Researcher: A tryptophan stands out in a loop of our target, a DUF4303 domain-containing protein, with glutamates and hydrophobic side chains nearby.

The target is: MLAGRALSAKSHLDTQTGWVIALSEPYSALLRLQLRHEDLSRWLAAPLPSPSRWSDWRCIAGPWRLGNGECLASSSDEALDELLIACQALLARYPDNRAALKAFLASAQAENIQVAAYDRTGTHFVAGSLTYSESLYDLIAFLAVARGAADFLKAGDHGVALVHDYLWAEEGERETVAAIALAGQGESGFLSSTDLDTAAAPFDALVEAMLEAEDDPAFQPRNQLDQL

The starting nanobody is: QVQLVESGGGLVQAGGSLRLSCAASGRTSSLYAMGWFRQAPGKERESVAAIILRQGLTHYADSVKGRFTISRDNSKNTVYLQMNSLKPEDTAVYYCAASKGLRIVRRSKIDYWGQGTQVTVSS

Backbone model:
């Protein structure tokens, strides 16, 4: 059965006032970067990228509906451009990537289960929420911010941005909606379907830790964005 | 080990209500999630409702949204399924399920099952 989970009519774009009947279940959105703390701090202080910098957004999986009714996967360039302009307008509200990430994680849906932390020993940063959003609009905003981090990765550094359904995907349903590999020199690209299961693997321990916070203080969700 | 014990099933007229309970005992601190599945004769066991225990996040199958409500009482290690506006197609054996992981709606990922309780809705 694919009832309601399959990017239902409730997945259409948020027009600020048009949401009337949609009961939706948010996706998880997670980012992992392997990079030096200095480079992380520079990225967090940098201005946001424009989503129009990339042309591959149709790779986001599922039958997403755009504001004009077109499916994302087969959308016209005009409809896609309109979507990306709207995403850019929202991102323009934030002076830097730190402010954007703080706002994403403080949203009513996301705040329940979130993380933003740097591990100096392992030299990696993780950020995200298990209950981020069901809106294609918000998913692109998160992924665009994450992809901008590639400008701050050195040779050998890398990252993964993941939009994934950790909570509610039924047997046989797609779990990963988007997985983007990040590499140095500003490079990023969607991972192929054969790589999707391995894209989530680096997050497994983190996700378990986020859920065990009540039982183990070392696993308490943390948001360190103000200190990074 | 975790053991799950359901109660509250029975026979009810269409349009009526029932409340199922599932009490968990044993090493319940290892559980992340609990839920309810059901199995009608000749059909596969399907997810009905689920709850993430610490956060209280809930999920419902489309066929029961608006009619069924899952809830928890963590002090008693118990989850409940309030079933309202029952229909003959709700007739099934209802199973409590518990998982040490997140994917409580995936039958193959369930770590513990209850014995099941029959719900029969007559027309």
């Amino acid at each position: 059965m694919l009832a309601g989970r399959a990017l239902s009519a409730k997945s259409h774009l948020d027009t600020q006032t048009g949401w009337v009947i949609a009961l939706s279940e948010p996706y998880s959105a997670l980012l992992r970067l392997q990079l030096r703390h200095e480079d992380l701090s520079r990225w967090l202080a940098a201005p946001l990228p424009s989503p129009s910098r990339w042309s591959d957004w149709r790779c986001i999986a599922g039958p997403w509906r755009l504001g004009n009714g077109e499916c994302l996967a087969s959308s016209s360039d005009e409809a896609l451009d309109e979507l990306l302009i709207a995403c850019q307008a929202l991102l323009a509200r934030y002076p830097d990537n730190r402010a954007a990430l703080k706002a994403f994680l403080a949203s009513a849906q996301a705040e329940n289960i979130q993380v933003a932390a740097y591990d100096r020993t392992g030299t990696h940063f993780v950020a995200g929420s298990l209950t981020y959003s069901e809106s294609l609009y918000d998913l692109i905003a998160f992924l665009a911010v994450a992809r901008g981090a590639a400008d701050f990765l050195k040779a050998g550094d890398h990252g993964v941005a993941l939009v994934h359904d950790y909570l509610w995907a039924e047997e046989g349903e797609r779990e990963t909606v988007a997985a983007i590999a990040l590499a140095g020199q500003g490079e990023s690209g969607f991972l192929s379907s054969t790589d999707l299961d391995t894209a989530a693997a680096p997050f497994d321990a983190l996700v378990e830790a986020m859920l065990e916070a009540e039982d183990d203080p070392a696993f308490q969700p943390r948001n360190q964005l103000d200190q990074l | 080990q975790v053991q799950l014990v359901e109660s509250g099933g029975g026979l009810v007229q269409a349009g009526g209500s029932l409340r199922l309970s599932c009490a968990a005992s044993g090493r319940t601190s290892s559980l992340y999630a609990m839920g309810w599945f059901r199995q009608a004769p000749g059909k596969e066991r399907e997810s009905v409702a689920a709850i993430i225990l610490r956060q209280g996040l809930t999920h419902y199958a489309d066929s029961v949204k608006g009619r069924f409500t899952i809830s928890r009482d963590n002090s008693k290690n118990t989850v409940y399924l309030q079933m309202n506006s029952l229909k003959p197609e709700d007739t099934a054996v209802y199973y409590c399920a518990a998982s040490k992981g997140l994917r409580i709606v995936r039958r193959s990922k369930i770590d513990y099952w209850g014995q099941g309780t029959q719900v029969t809705v007559s027309s």

Numbering runs sequentially along each chain, without an antibody scheme. How does the nanobody sit?

Modeller: Every structure and outcome here is a computed prediction, not a measurement. Its CDR2 and CDR3 loops meet that tryptophan, target W168. CDR3 also reaches the target's acidic E170, E171 and E175, while CDR1 touches a helix at L211 and E212.

Researcher: The first variant has S29F, A50Y, L102N and S108E. Binder S29 has no steady contact, A50 grazes target W168, L102 rests on L167 and L211, and S108 hydrogen-bonds to E171. What happens?

Modeller: It ranks far worse, with no reliable pose. Burying a polar asparagine or placing glutamate beside E171 could be costly, but the four mutations can't be separated.

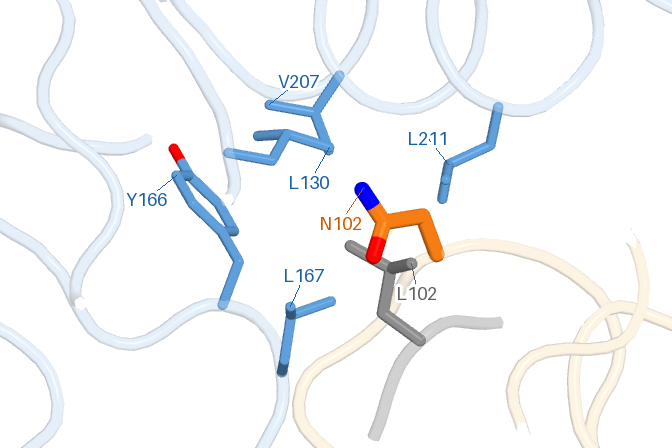
L102N overlaid on the earlier pose near target L167 and L211, with the old side chain gray, the new orange and target residues blue. The close-ups each come from a single predicted structure, whose polar contacts are dashed; the description keeps to bonds found in a majority of the models.

Researcher: What about L102Y alone, replacing that CDR3 leucine on target L167 and L211?

Modeller: This ranks better and becomes the best design so far. Tyrosine keeps both contacts and adds target Y166 and V207, probably because its ring covers more of this hydrophobic patch between loop and helix. Binder L57 also picks up target I113.

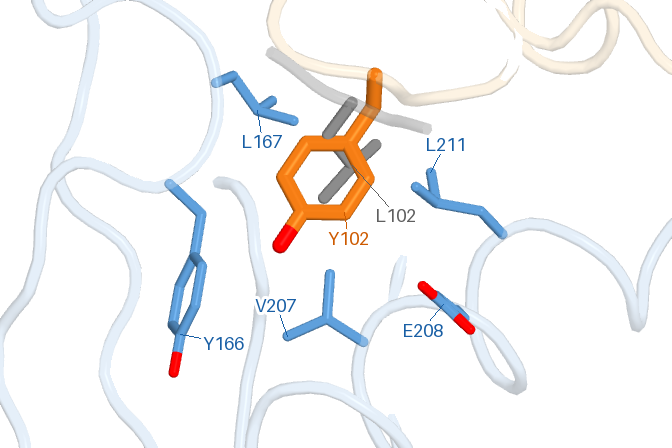
L102Y beside target Y166, L167, V207 and L211.

Researcher: That CDR2 leucine lies against target E111, I113 and T131. How does L57V fare?

Modeller: The modelled interaction gets weaker, so leucine stays. Valine retains only I113, suggesting that its shorter reach matters in this setting, even though binder Q55 gains a hydrogen bond to the backbone of target M210.

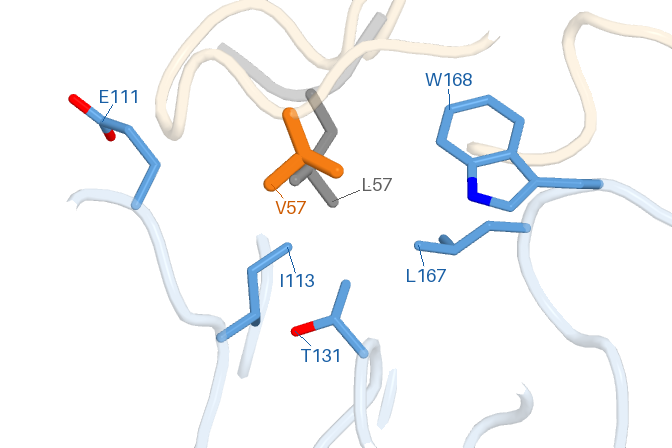
L57V near target E111, I113 and T131.

Researcher: Consider Y32N, Y102Q, R103T and S108I. Binder Y32 hydrogen-bonds to target E212, Y102 covers the hydrophobic patch, R103 forms a salt bridge with E175, and S108 bonds to E171.

Modeller: That variant ranks far lower and has no dependable placement. Two aromatic rings, a charge and the serine hydroxyl go at once, so the cause is unresolved.

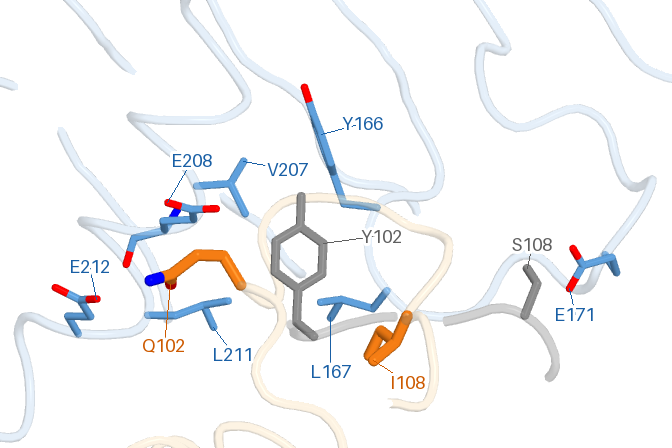
Y102Q and S108I overlaid on the earlier pose near target Y166, L167, E171 and L211.

Researcher: And Q55G, L57I, Y102L and R107L? Binder Q55 touches target I113 and bonds to L211's backbone, L57 and Y102 sit as before, and R107's backbone bonds to E171.

Modeller: The modelled interaction gets much weaker, leaving the pose uncertain. Glycine removes a contacting side chain and leucine undoes the earlier gain at 102; either may contribute.

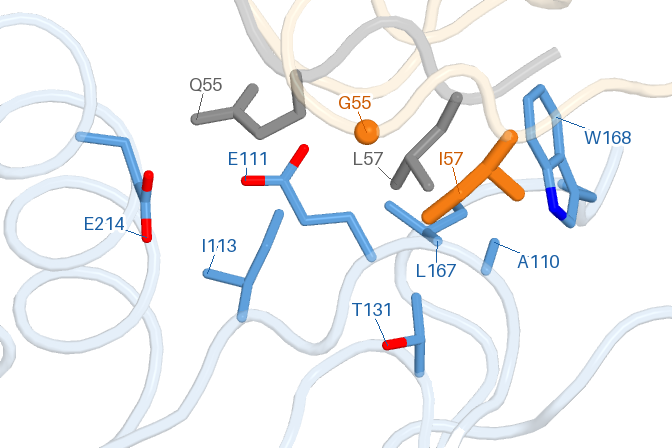
L57I and Q55G near target E111, I113 and T131.

Researcher: Next come A50F, I52D, L57D and R106I. Binder A50 brushes target W168, I52 leans on it, and L57 meets I113. R106 lies along E170 and E171, bonds to A169's backbone and pairs with E175.

Modeller: It ranks far worse, without a convincing pose. Adding two aspartates and removing an arginine plausibly suits this acidic surface poorly.

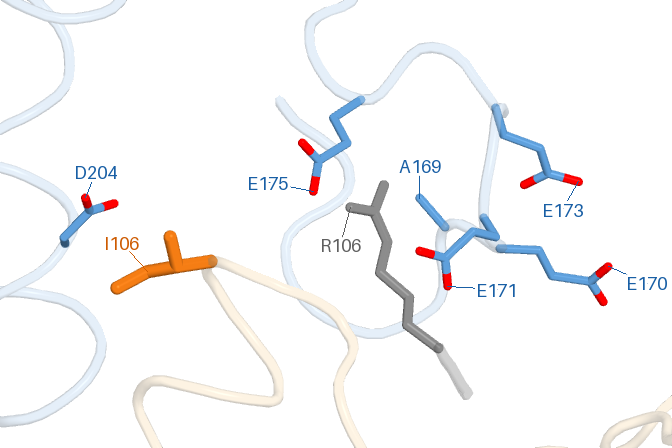
R106I overlaid on the earlier pose near target E170, E171 and E175.

Researcher: What of I52T, R54K, L57F and R107T? Binder R54 forms a salt bridge with target D215, while the others contact W168, the I113 region and E171, respectively.

Modeller: No clear pose emerges, and the variant ranks much lower. Lysine preserves the charge at 54, but the combination leaves its own effect unknown.

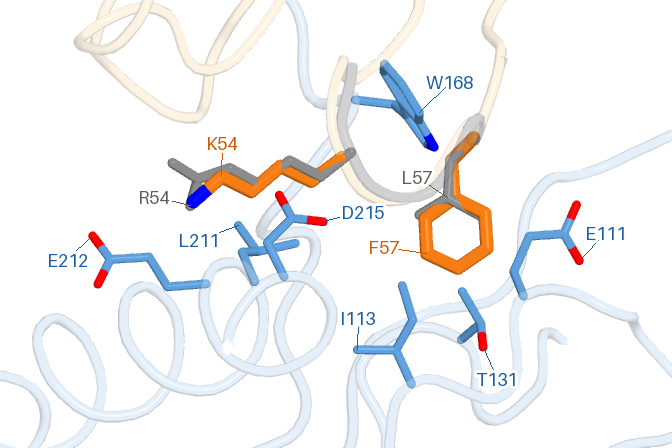
L57F and R54K overlaid on the earlier pose near target I113, T131 and D215.

Researcher: Take Y32F, R54F, T58I and R106F. Binder Y32, R54 and R106 engage target E212, D215 and E175, respectively, and T58 skims E25 and W168.

Modeller: This ranks far worse, with its placement unsettled. Phenylalanine can supply neither the hydroxyl nor the charges that met those acids, a likely cost.

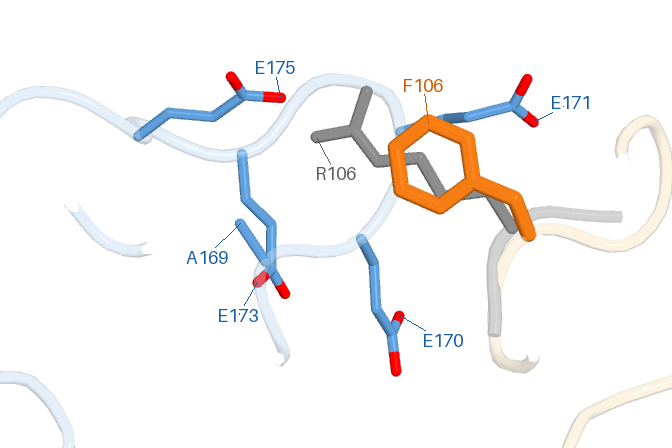
R106F near target E170, E171 and E175.

Researcher: How about R54H with Y102K, changing the partners of target D215 and the hydrophobic patch?

Modeller: The modelled interaction weakens sharply, and no pose is trustworthy. Histidine is mostly neutral, and lysine would bring charge to a greasy surface. Both are possible explanations.

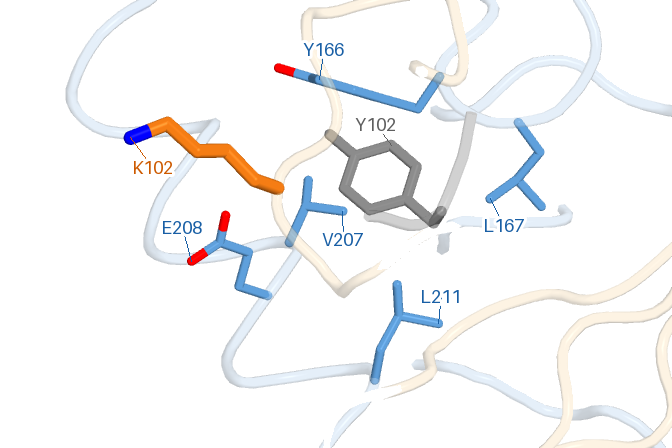
Y102K overlaid on the earlier pose near target Y166, L167, V207 and L211.

Researcher: Then Y32F, R54T, Y102H and S108T? The old residues contact target E212, D215, the hydrophobic patch and E171, in that order.

Modeller: It ranks far lower, lacking a credible pose. Histidine keeps a ring at 102, though a smaller, more polar one. Losing the bonds to E212 and D215 could matter just as much.

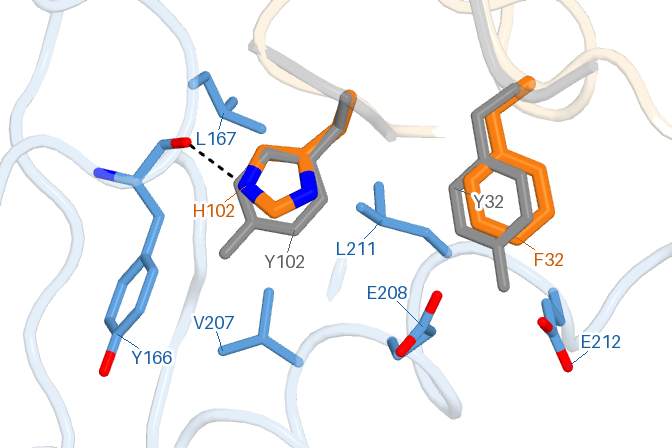
Y102H and Y32F near target Y166, L167, L211 and E212.

Researcher: Now Q55K, L57F, Y102M and R103K. Binder Q55 and L57 share target I113, Y102 spans Y166, L167, V207 and L211, and R103 pairs with E175.

Modeller: The variant ranks much worse, and its pose is unreliable. Three substitutions keep the broad chemistry, so shape may matter, but there are no dependable contacts to explain it.

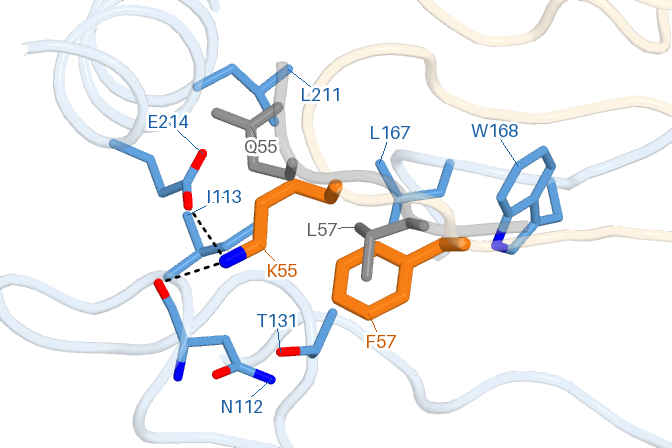
L57F and Q55K near target I113, T131 and L211.

Researcher: What do H59W and V105M do? Binder H59 in CDR2 rests on target W168, and V105 in CDR3 touches W168 and E170.

Modeller: The modelled interaction gets much stronger, making this the best design so far. W59 contacts target E25 and W168, while M105 keeps valine's partners. Larger side chains may enclose W168 more snugly, though the pair shares the credit. Binder framework S47 gains a hydrogen bond to target E170. The improvement comes despite Y32 losing its bond to E212, and R106 losing A169 and E170.

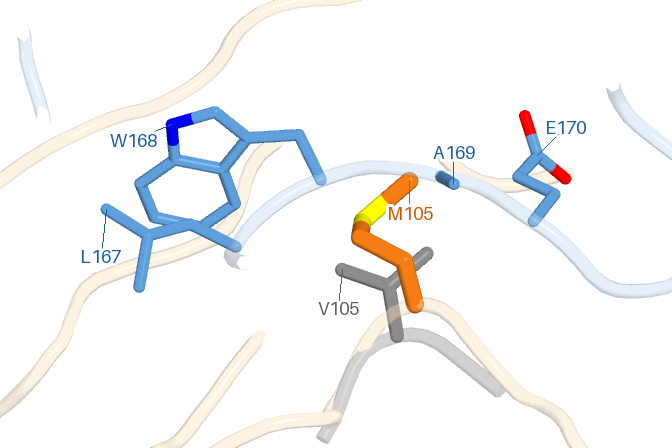
V105M beside target W168 and E170.

Researcher: From there, consider Y32R, L57V, S99A and K109E. Binder Y32 now just grazes target L211 and E212, L57 touches N112 and T131, and S99 and K109 make no lasting contact.

Modeller: This ranks higher, and all four carry forward. R32 forms salt bridges with target E208 and E212, a plausible source of the gain. V57 meets I113 and T131, A99 and E109 remain without steady contacts, and binder R54 loses target E214. Since L57V alone ranks lower in the earlier setting, it may simply be tolerated here.

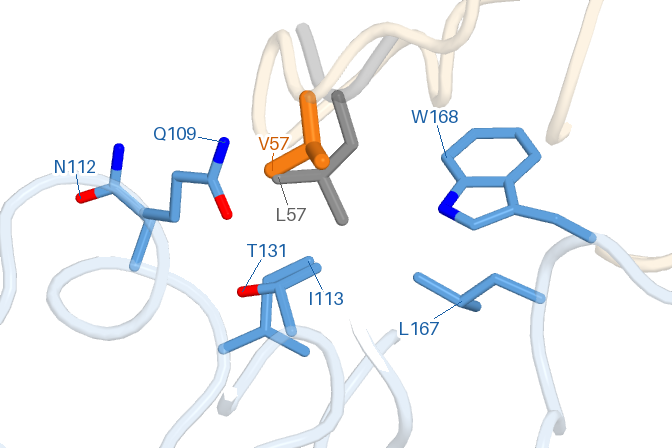
L57V near target N112, I113 and T131.

Researcher: And V57S with W59H? Binder V57 sits on target I113 and T131, and W59 on E25 and W168.

Modeller: It ranks far worse, so neither is kept. S57 only brushes target N112, T131 and W168. H59 retains both partners with a smaller ring. Binder A50 loses target W168, although R106 regains E170. Reduced hydrophobic coverage is the likely cost, but either mutation could be responsible.

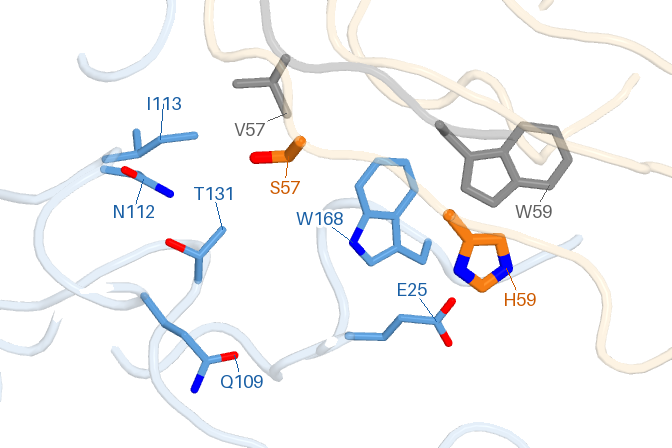
V57S and W59H near target E25, I113, T131 and W168.

Researcher: Which design comes out best overall?

Modeller: The one carrying Y32R, L57V, S99A, H59W, L102Y, V105M and K109E. It ranks far better than the start, with a confidently predicted interface.

Its sequence is: QVQLVESGGGLVQAGGSLRLSCAASGRTSSLRAMGWFRQAPGKERESVAAIILRQGVTWYADSVKGRFTISRDNSKNTVYLQMNSLKPEDTAVYYCAAAKGYRIMRRSEIDYWGQGTQVTVSS

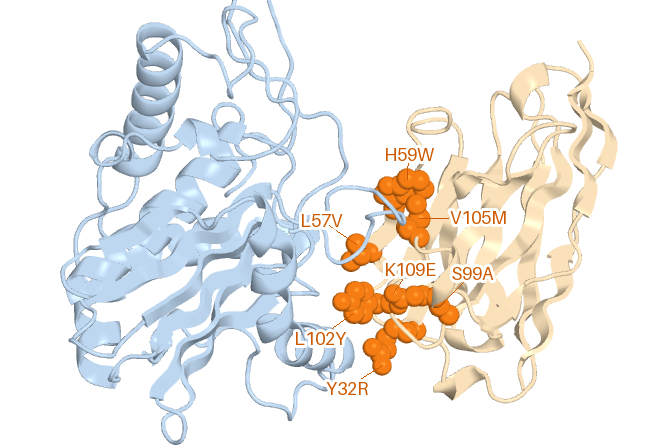
The final complex, with the target pale blue, the binder pale orange and side chains that differ from the start as orange spheres.

Researcher: What does this target want from a binder?

Modeller: The predictions favor hydrophobic coverage bordered by partners for its acids. Binder A50, I52, W59 and M105 surround target W168. Tyrosine at binder 102, the only gain isolated by a single mutation, covers target Y166, L167, V207 and L211. Leucine or valine at binder 57, depending on context, joins Q55 against target I113.

Around these, binder R32 pairs with target E208 and E212, R106 with E175, and K65 with E25, while binder S47 and S108 hydrogen-bond to target E170 and E171. The predictions argue against small or polar replacements at 57, 59 and 102, and against removing arginines that face acids, though those warnings come from combined mutations.